# Recognition of NusB by an antibody Fv

Near the end of a helix in the transcription antitermination protein NusB from Alphaproteobacteria sits an isoleucine, met by aromatic side chains from the starting antibody's heavy chain. Beside it lie a short loop and a helix rich in glutamate and asparagine. All structures and binding effects here are computed, and none is measured.

Target: MSNKQKTVARLSAIQALYQLENQNQTPEQTYQEFLSYHFPDKSHQDLSAPDTDLFKSIFFGILERKENINELIKNNLPPQWHFDRLEMILKIILQAACYELISSVDLDAKIILNEYVNISSSYFSQKETVFVNGVLNTIARAHRPECFS

Starting Fv: VH: DVQLQESGPSLVKPSQTLSLTCSVTGDSITHDSWSWIRKFPGNRLEYMGYVSQSGSTLYNPSLKSRISITRDTSKNQYYLDLNSVTTEDTATYYCANYFLDYWGQGTLVTVSA VL: DIVLTQSPATLSVTPGNSVSLSCRASQSINSFLHWYQQKSHESPRLLIKYATKLESGIPSRFRGRGRGTRFRLSINSVETEDFGMYFCQQSNRYPYTFGGGTKLEIK

Co-folded model of the target and the binder:
């Protein structure tokens, strides 16, 4: 899958998780909606088709291990930032990045960090983007030390 | 719910490869990351490494040149190969998920001439 | 690697009394410390996750405390089923590591 297909999958997973938090749906209903209505048909789209396997992996992987992933974030926040006060999209960006850091060890951690920092800059100002970069760097250095010599 | 079961030989000769299988039931192995841990005589536990949900691996640096963890998604199994074993590799070997909340029963492997 | 040091190595107790087990980390591990019980011929059983969170199905007489480098597991009114080995484990930094264990035995 191309880098564009992976970026679309990551964005779609964040959007699906946000939708799930704000709608009275089951995870399976949200997943099927995204497959049916939000993913372009490859025969008629100018946009790259999403990496559906990556989308599925991120979406369900976070939900299945939500407590564990939230603890990774919560215990690596700077003192002035509080997990319960994070804007919902910001929290979801961190969740997806943390999931990929432990679950996609074939990817250089720096690639994962760059992707989610770029995604965060689409939603937030420099303050939040710097925060995302700092938190993810701390987590990546601890759990993916092979990527940092 | 999720259950793990180790299998393989209980006796391995020095210099050979120790090979173990973990069979997972109750969920697909593609839904988590999966670890190997061993417990030496004297109760010292060592985290050996894991195969990630993407199918790639991260090993304890202490074992890097000798360890291989692989999986077969069609059989819902993952595997440990430990090369060039010595008597110091005698231990009970456990499979577990990445977050270590599900463990197999363990299998004792003795390395002896 | 982060070294976890458990003390005491052996703790003898009469059922009904309370005990406290210690785990010290060589550097800060925040709250990424987990406690396991292992009885003879069994696999490890998760008791406490993230220093203080009781795992589902574990009796409330087990309590975890600590953050940073110093952690304790308390067992209020020890029961005969509680005898065995206790291990701490850190998940703060790869490779993840275990303490050397505390054997809880009948006095």
């Amino acid at each position: 899958m191309s880098n564009k297909q992976k970026t679309v999958a990551r964005l779609s997973a964040i959007q699906a998780l946000y939708q799930l938090e704000n709608q009275n749906q089951t995870p399976e209903q949200t997943y099927q909606e995204f497959l049916s209505y939000h993913f372009p048909d490859k025969s008629h789209q100018d946009l790259s088709a999403p990496d559906t396997d990556l989308f599925k992996s991120i979406f369900f992987g976070i939900l299945e291990r939500k407590e564990n992933i939230n603890e990774l974030i919560k215990n690596n926040l700077p003192p002035q930032w509080h997990f319960d006060r994070l804007e919902m999209i910001l929290k979801i960006i961190l969740q997806a990045a943390c999931y990929e850091l432990i679950s996609s060890v074939d990817l250089d951690a720096k690639i994962i960090l760059n992707e989610y920092v770029n995604i965060s800059s689409s939603y937030f100002s420099q303050k939040e983007t710097v925060f995302v970069n700092g938190v993810l760097n701390t987590i990546a250095r601890a759990h993916r030390p092979e990527c940092f010599s | 719910d999720v259950q793990l079961q180790e299998s393989g030989p209980s006796l391995v000769k020095p210099s050979q490869t120790l090979s173990l299988t973990c069979s997972v039931t109750g969920d697909s192995i593609t839904h988590d990351s999966w670890s190997w841990i061993r417990k030496f005589p004297g109760n010292r536990l060592e985290y050996m490494g894991y195969v990630s949900q993407s199918g790639s691996t991260l090993y304890n640096p202490s074992l890097k040149s000798r360890i291989s963890i692989t999986r077969d998604t069609s059989k819902n199994q993952y595997y440990l190969d430990l090369n060039s074993v010595t008597t110091e590799d005698t231990a009970t070997y456990y499979c577990a998920n990445y977050f270590l909340d599900y463990w197999g029963q363990g299998t004792l492997v003795t390395v002896s001439a | 690697d982060i070294v976890l040091t458990q003390s005491p190595a052996t703790l003898s107790v009469t059922p009904g009394n309370s005990v406290s087990l210690s785990c010290r980390a060589s550097q800060s591990i925040n709250s990424f410390l987990h406690w396991y019980q292992q009885k003879s011929h069994e696999s490890p059983r998760l008791l406490i996750k993230y220093a203080t969170k009781l795992e589902s199905g574990i009796p409330s007489r087990f309590r975890g405390r600590g953050r940073g480098t110093r952690f304790r597991l308390s067992i209020n009114s020890v029961e005969t089923e509680d005898f065995g080995m206790y291990f701490c484990q850190q998940s703060n930094r790869y490779p993840y590591t275990f303490g050397g264990g505390t054997k809880l035995e009948i006095k």

Numbering is sequential along each chain, and residues without a heavy-chain or light-chain label belong to the target. Each step makes several swaps in the incumbent, the best design so far.

## The helix faces and the adjoining loop

The first step is heavy-chain Q53E with light-chain K53Q. The glutamine hydrogen-bonds to Y99 and rests on Y99 and S103, while the lysine forms salt bridges with E67 and E71. Introduced into the incumbent, the swaps produce a large predicted loss in binding. No reliable pose emerges, though removing a positive charge beside glutamates is a plausible cost.

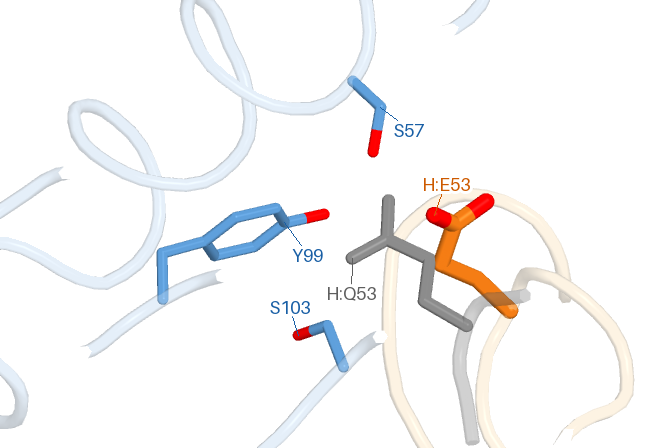
Heavy-chain Q53E is overlaid on the earlier pose near S57, Y99 and S103, with the old side chain gray, the new one orange and target residues blue. Throughout, dashed lines are the polar contacts of just the one model drawn; the text goes by what most predictions agree on, which may be fewer bonds.

Heavy-chain Y50F and light-chain Y50G follow. The heavy-chain tyrosine bonds to the I102 backbone and touches V105; the light-chain one bonds to N68 and lies against E71. With these swaps, the binder likely ranks far below the incumbent. Its placement is uncertain, but both hydroxyls and a ring are gone, and any of them could matter.

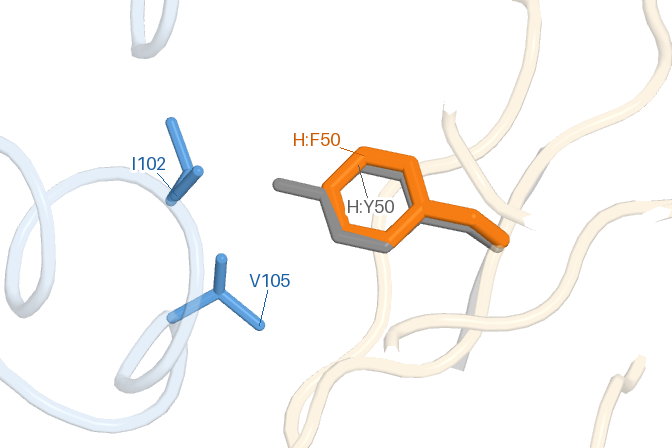
Heavy-chain Y50F is overlaid on the earlier pose beside I102 and V105.

Heavy-chain F99V/D101E alters a phenylalanine lying against R65, N68 and I102, and an aspartate paired with R65. Afterward, the binder is predicted to hold the target far more loosely than the incumbent does. The complex cannot be modelled with confidence; valine may be too short to cover the same surface.

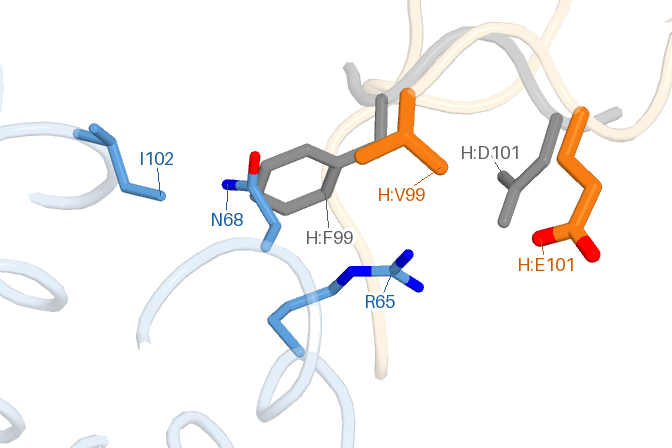
Heavy-chain F99V/D101E is shown with R65, N68 and I102.

Heavy-chain S54T comes with light-chain R93M. The serine bonds to the S103 backbone and to D106, and the arginine rests on A142. Carrying these swaps, the binder forms a much weaker predicted interaction. Methionine still meets A142, but threonine gives up the backbone-to-backbone bond with S103 and the bond to D106, keeping only its side-chain bond to the S103 backbone. Its branch may fit poorly against this loop.

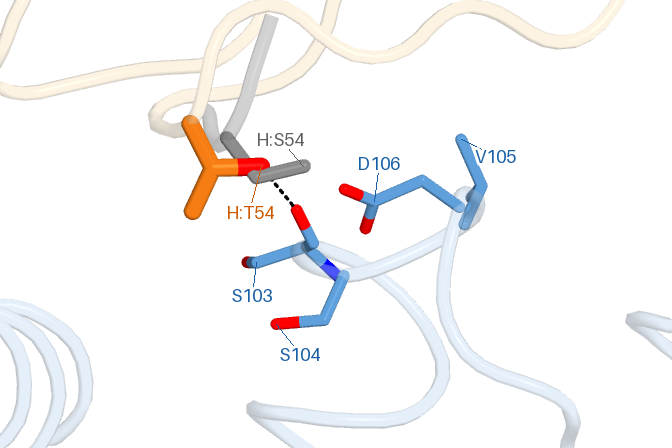
Heavy-chain S54T is shown beside S103, S104, V105 and D106.

## The charged helix and the rim

In heavy-chain H31R/D101E, the histidine only grazes E64, and the aspartate pairs with R65. The swaps produce a predicted gain in binding and are carried forward. Arginine forms a salt bridge with E64, while glutamate trades the R65 pairing for a hydrogen bond to N68. Arginine's reach and charge probably help, though neither swap is tested alone. Since heavy-chain D101E is tolerated here, suspicion for the earlier loss shifts toward heavy-chain F99V.

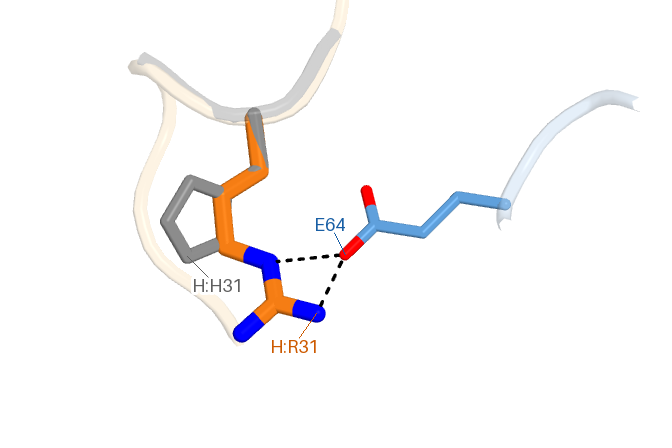
Heavy-chain H31R is shown with E64.

Next, heavy-chain S54F joins light-chain Y94E. The serine bonds to S103 and D106; the tyrosine shares a backbone hydrogen bond with A142 and covers H143 and P145. This binder likely ranks far below the incumbent. No dependable pose results, but crowding at the loop and a charge in place of the ring are both possible causes.

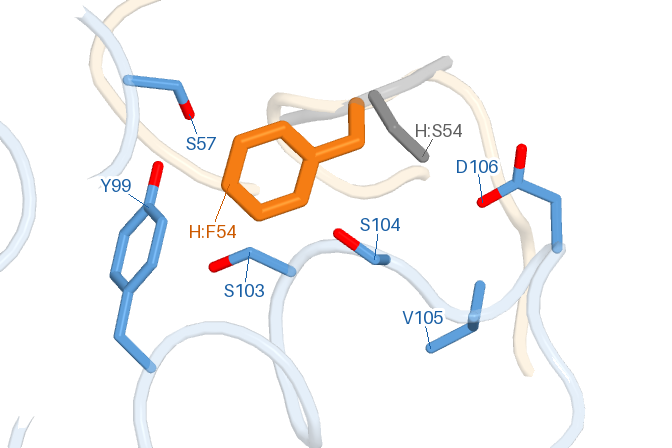
Heavy-chain S54F is overlaid on the earlier pose near Y99, S103 and D106.

Heavy-chain L58Y/Y98P and light-chain S91Y replace a leucine against E146, a tyrosine against I102 and a serine that brushes H143. After these swaps, the predicted hold is far looser. The binding arrangement is unresolved; proline may distort CDR-H3, or the added rings may lack room.

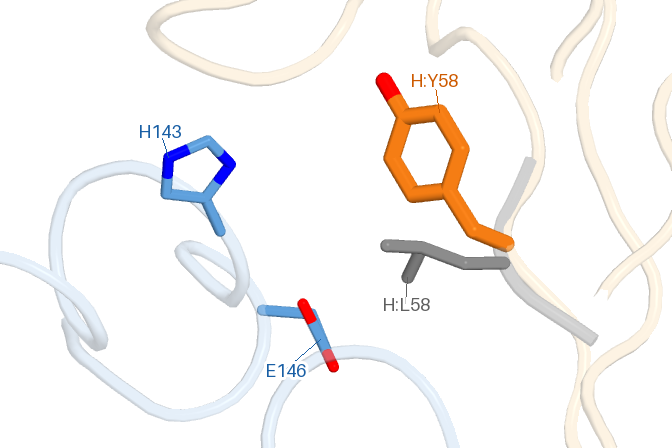
Heavy-chain L58Y is overlaid on the earlier pose beside H143 and E146.

Heavy-chain E101T and light-chain K53F change the glutamate bonded to N68 and the lysine that bridges E67 and E71 near K74. The computed interaction is much weaker than the incumbent's. Although no pose can be trusted, this second loss involving the lysine suggests that the acidic patch favors a positive partner.

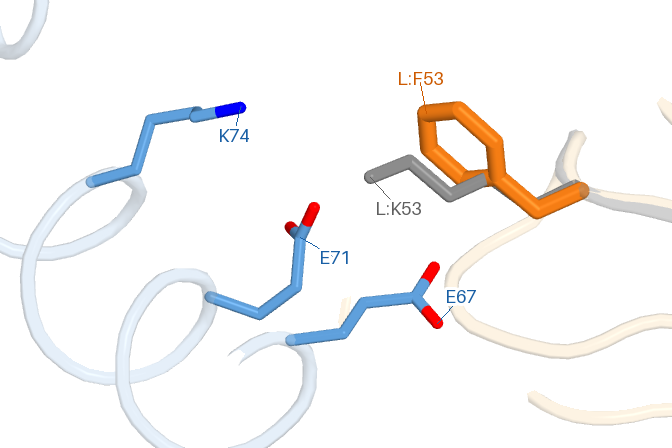
Light-chain K53F is overlaid on the earlier pose near E67, E71 and K74.

Heavy-chain L58V and light-chain Y94S shrink the leucine on E146 and the tyrosine on A142, H143 and P145. Together they produce a large predicted loss. Valine meets V105 instead of E146, and serine keeps A142 and P145 but loses H143. Light-chain S31 gains a bond to N75, while heavy-chain Y50 and S56 lose theirs to the I102 and D106 backbones. Reduced bulk may let the interface shift.

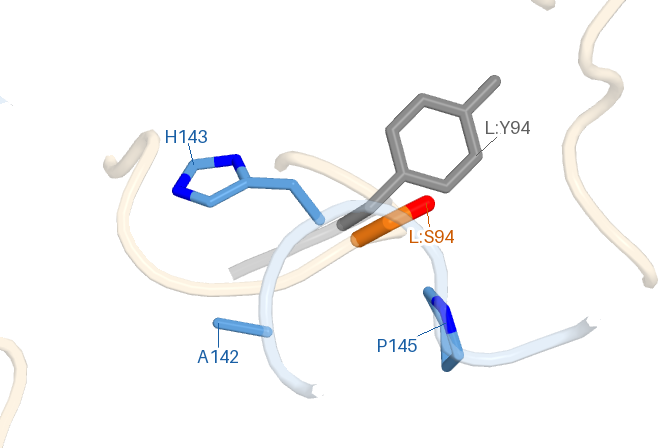
Light-chain Y94S is shown with A142, H143 and P145.

Heavy-chain F99V returns alongside light-chain Y50E/Y94Q, replacing the rings at R65 and I102, at N68 and E71, and at H143 and P145. The binder likely ranks far below the incumbent. The modelled placement is unreliable, but lost aromatic packing and a new acid near E71 could both contribute.

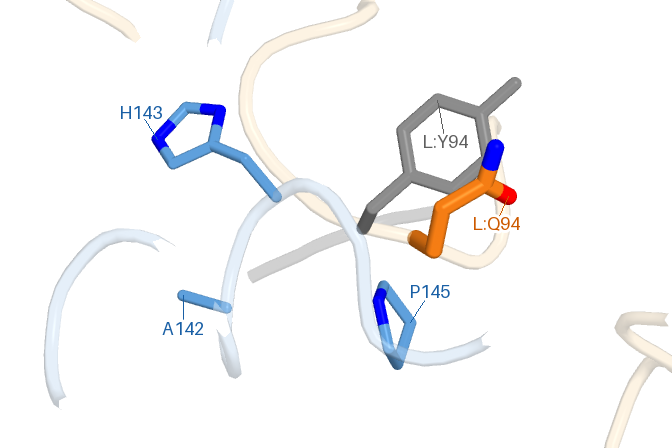
Light-chain Y94Q is shown with A142, H143 and P145.

## Around Y99, V105 and N75

Heavy-chain S33H/Q53D comes with light-chain R93K. The serine makes slight contact with I102 and S103, the glutamine bonds to Y99, and the arginine rests on A142. After these swaps, the binder is predicted to hold on more tightly, and it becomes the incumbent. Histidine bonds to Y99 and nestles against Y99, I102 and S103; aspartate bonds to S57, Y99 and S103; lysine keeps the A142 contact. Better filling and pairing of target hydroxyls seem to outweigh the bonds heavy-chain S54 loses, although the credit cannot be divided.

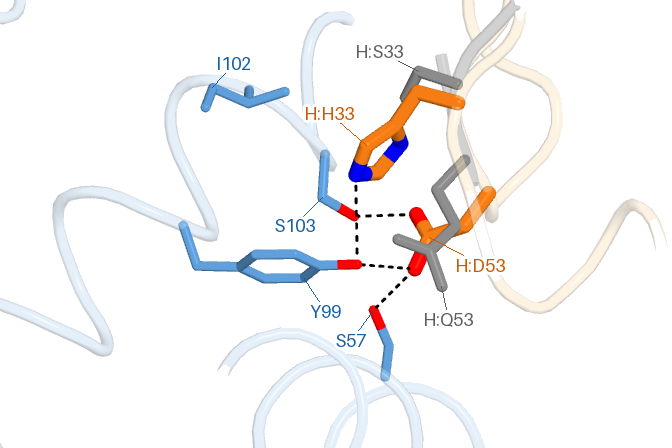
Heavy-chain S33H/Q53D is shown with S57, Y99, I102 and S103.

Heavy-chain D53E and light-chain N30Y replace that aspartate, bonded to S57, Y99 and S103, and an asparagine bonded to the N75 backbone. The predicted interaction is far weaker, and no convincing pose is found. Both designs with glutamate here fare badly, so it may be too long, but each carries another swap.

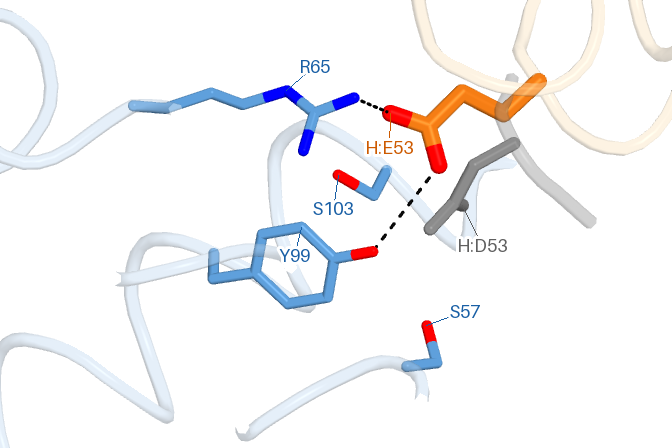
Heavy-chain D53E is shown with S57, R65, Y99 and S103.

Heavy-chain S56G accompanies light-chain N30S. The old serine bonds to the S103 and V105 backbones and touches V105 and D106; the asparagine bonds to the N75 backbone. The swaps produce a predicted gain and are kept. Glycine now only skims V105 and D106, and the new serine hardly reaches N75, so contacts do not explain the result. Glycine may relieve strain in CDR-H2.

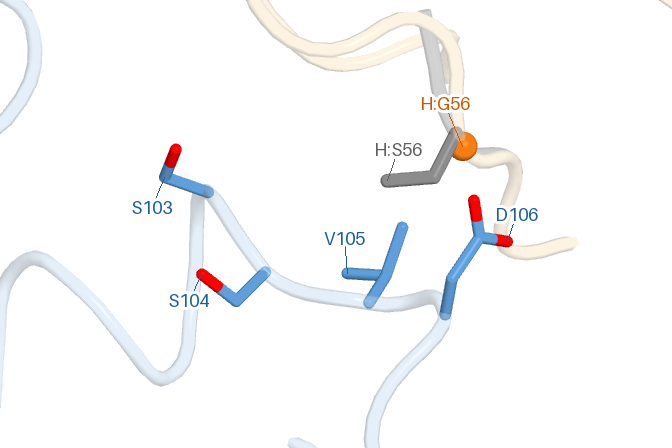
Heavy-chain S56G is shown beside S103, S104, V105 and D106.

Heavy-chain G56M/Y98R replaces that glycine near V105 and D106, and the tyrosine on I102. This binder likely ranks far below the incumbent. With no firm pose, one can only infer that methionine crowds the loop or that arginine suits the nonpolar I102 poorly.

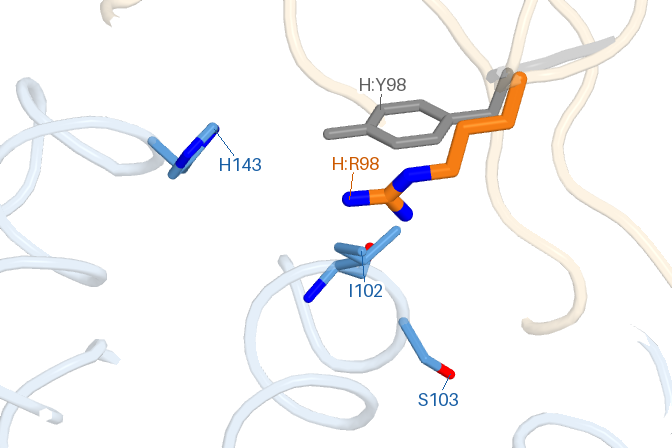
Heavy-chain Y98R is overlaid on the earlier pose near I102, S103 and H143.

Heavy-chain G56S and light-chain S31N change the same glycine and a serine at the edge of N75. The predicted hold is far looser. The restored serine regains its loop contacts and asparagine bonds to E71 and N75, but heavy-chain H33 loses its bond to Y99 and heavy-chain Y50 its packing on I102. Contacts at the periphery may come at the center's expense.

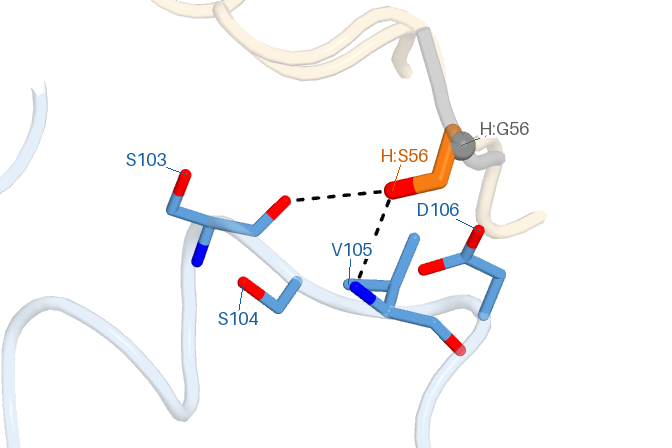
Heavy-chain G56S is shown beside S103, S104, V105 and D106.

Light-chain F32M/S91I replaces a phenylalanine on E71, L72 and N75, and the serine brushing H143. The predicted interaction roughly matches the incumbent's, and the swaps are not kept. Methionine retains L72 and N75, while isoleucine scarcely meets H143. New bonds from light-chain S30 and S31 to N75 may offset the lost E71 contact.

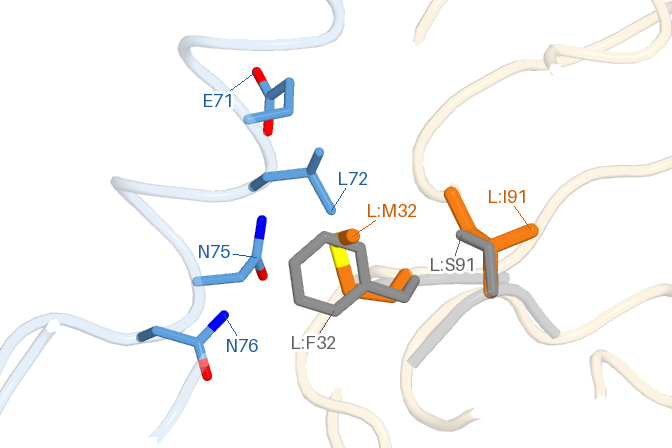
Light-chain F32M/S91I is shown with E71, L72, N75 and N76.

Heavy-chain S52A is paired with light-chain S31N. The first serine rests on S103 and bonds to its backbone; the second lies just within reach of N75. The swaps produce no net predicted change, so the incumbent stays. Alanine keeps the packing without the bond, asparagine again bonds to E71 and N75, and heavy-chain R31 nears the like-charged K56. These effects may cancel. Tolerance of asparagine here points to heavy-chain G56S as the likelier cause of the earlier loss.

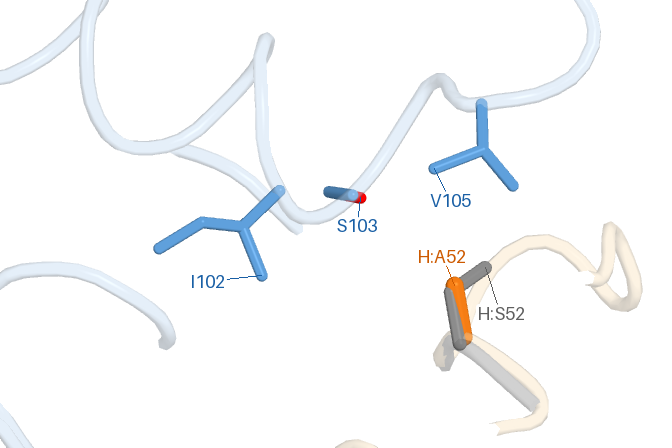
Heavy-chain S52A is shown with I102, S103 and V105.

## The whole interface

The best design carries heavy-chain H31R/S33H/Q53D/S56G/D101E and light-chain N30S/R93K. It is modelled with a confident interface and is predicted to bind far better than the start.

Final Fv: VH: DVQLQESGPSLVKPSQTLSLTCSVTGDSITRDHWSWIRKFPGNRLEYMGYVSDSGGTLYNPSLKSRISITRDTSKNQYYLDLNSVTTEDTATYYCANYFLEYWGQGTLVTVSA VL: DIVLTQSPATLSVTPGNSVSLSCRASQSISSFLHWYQQKSHESPRLLIKYATKLESGIPSRFRGRGRGTRFRLSINSVETEDFGMYFCQQSNKYPYTFGGGTKLEIK

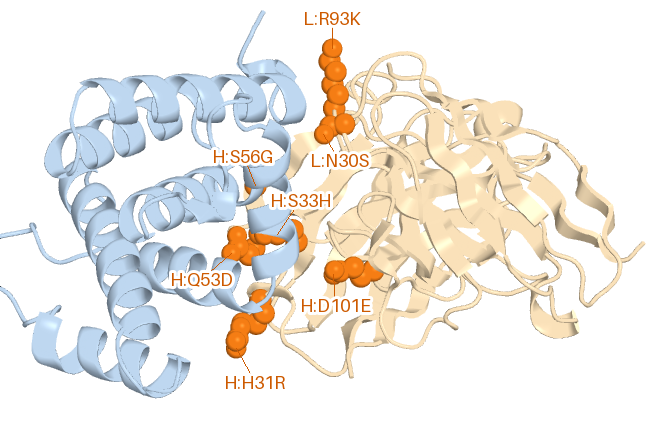
The final complex shows the target in pale blue and the binder in pale orange, with side chains that differ from the start as orange spheres.

Because swaps come in groups, the preferences at single positions remain inferences. At the center, the predictions favor rings around I102, from heavy-chain H33, Y50 and Y98, and the short acid of heavy-chain D53 among S57, Y99 and S103. Against the S104 to D106 loop they favor little bulk, with heavy-chain S54 and G56.

Along the charged helix, they favor complementary charges: heavy-chain R31 for E64, heavy-chain D32 for R65, and light-chain K49 and K53 for E67 and E71. Heavy-chain F99 and E101 and light-chain Y50 supply packing and hydrogen bonds around N68, while light-chain Y94 and Y96 cover H143. Either phenylalanine or methionine appears acceptable against L72.

The predictions disfavor stripping the rings around I102, N68 and H143, neutralizing light-chain K53, lengthening heavy-chain D53 to glutamate, and enlarging the residues that face the loop. Extra hydrogen bonds at the rim do not by themselves bring a predicted gain.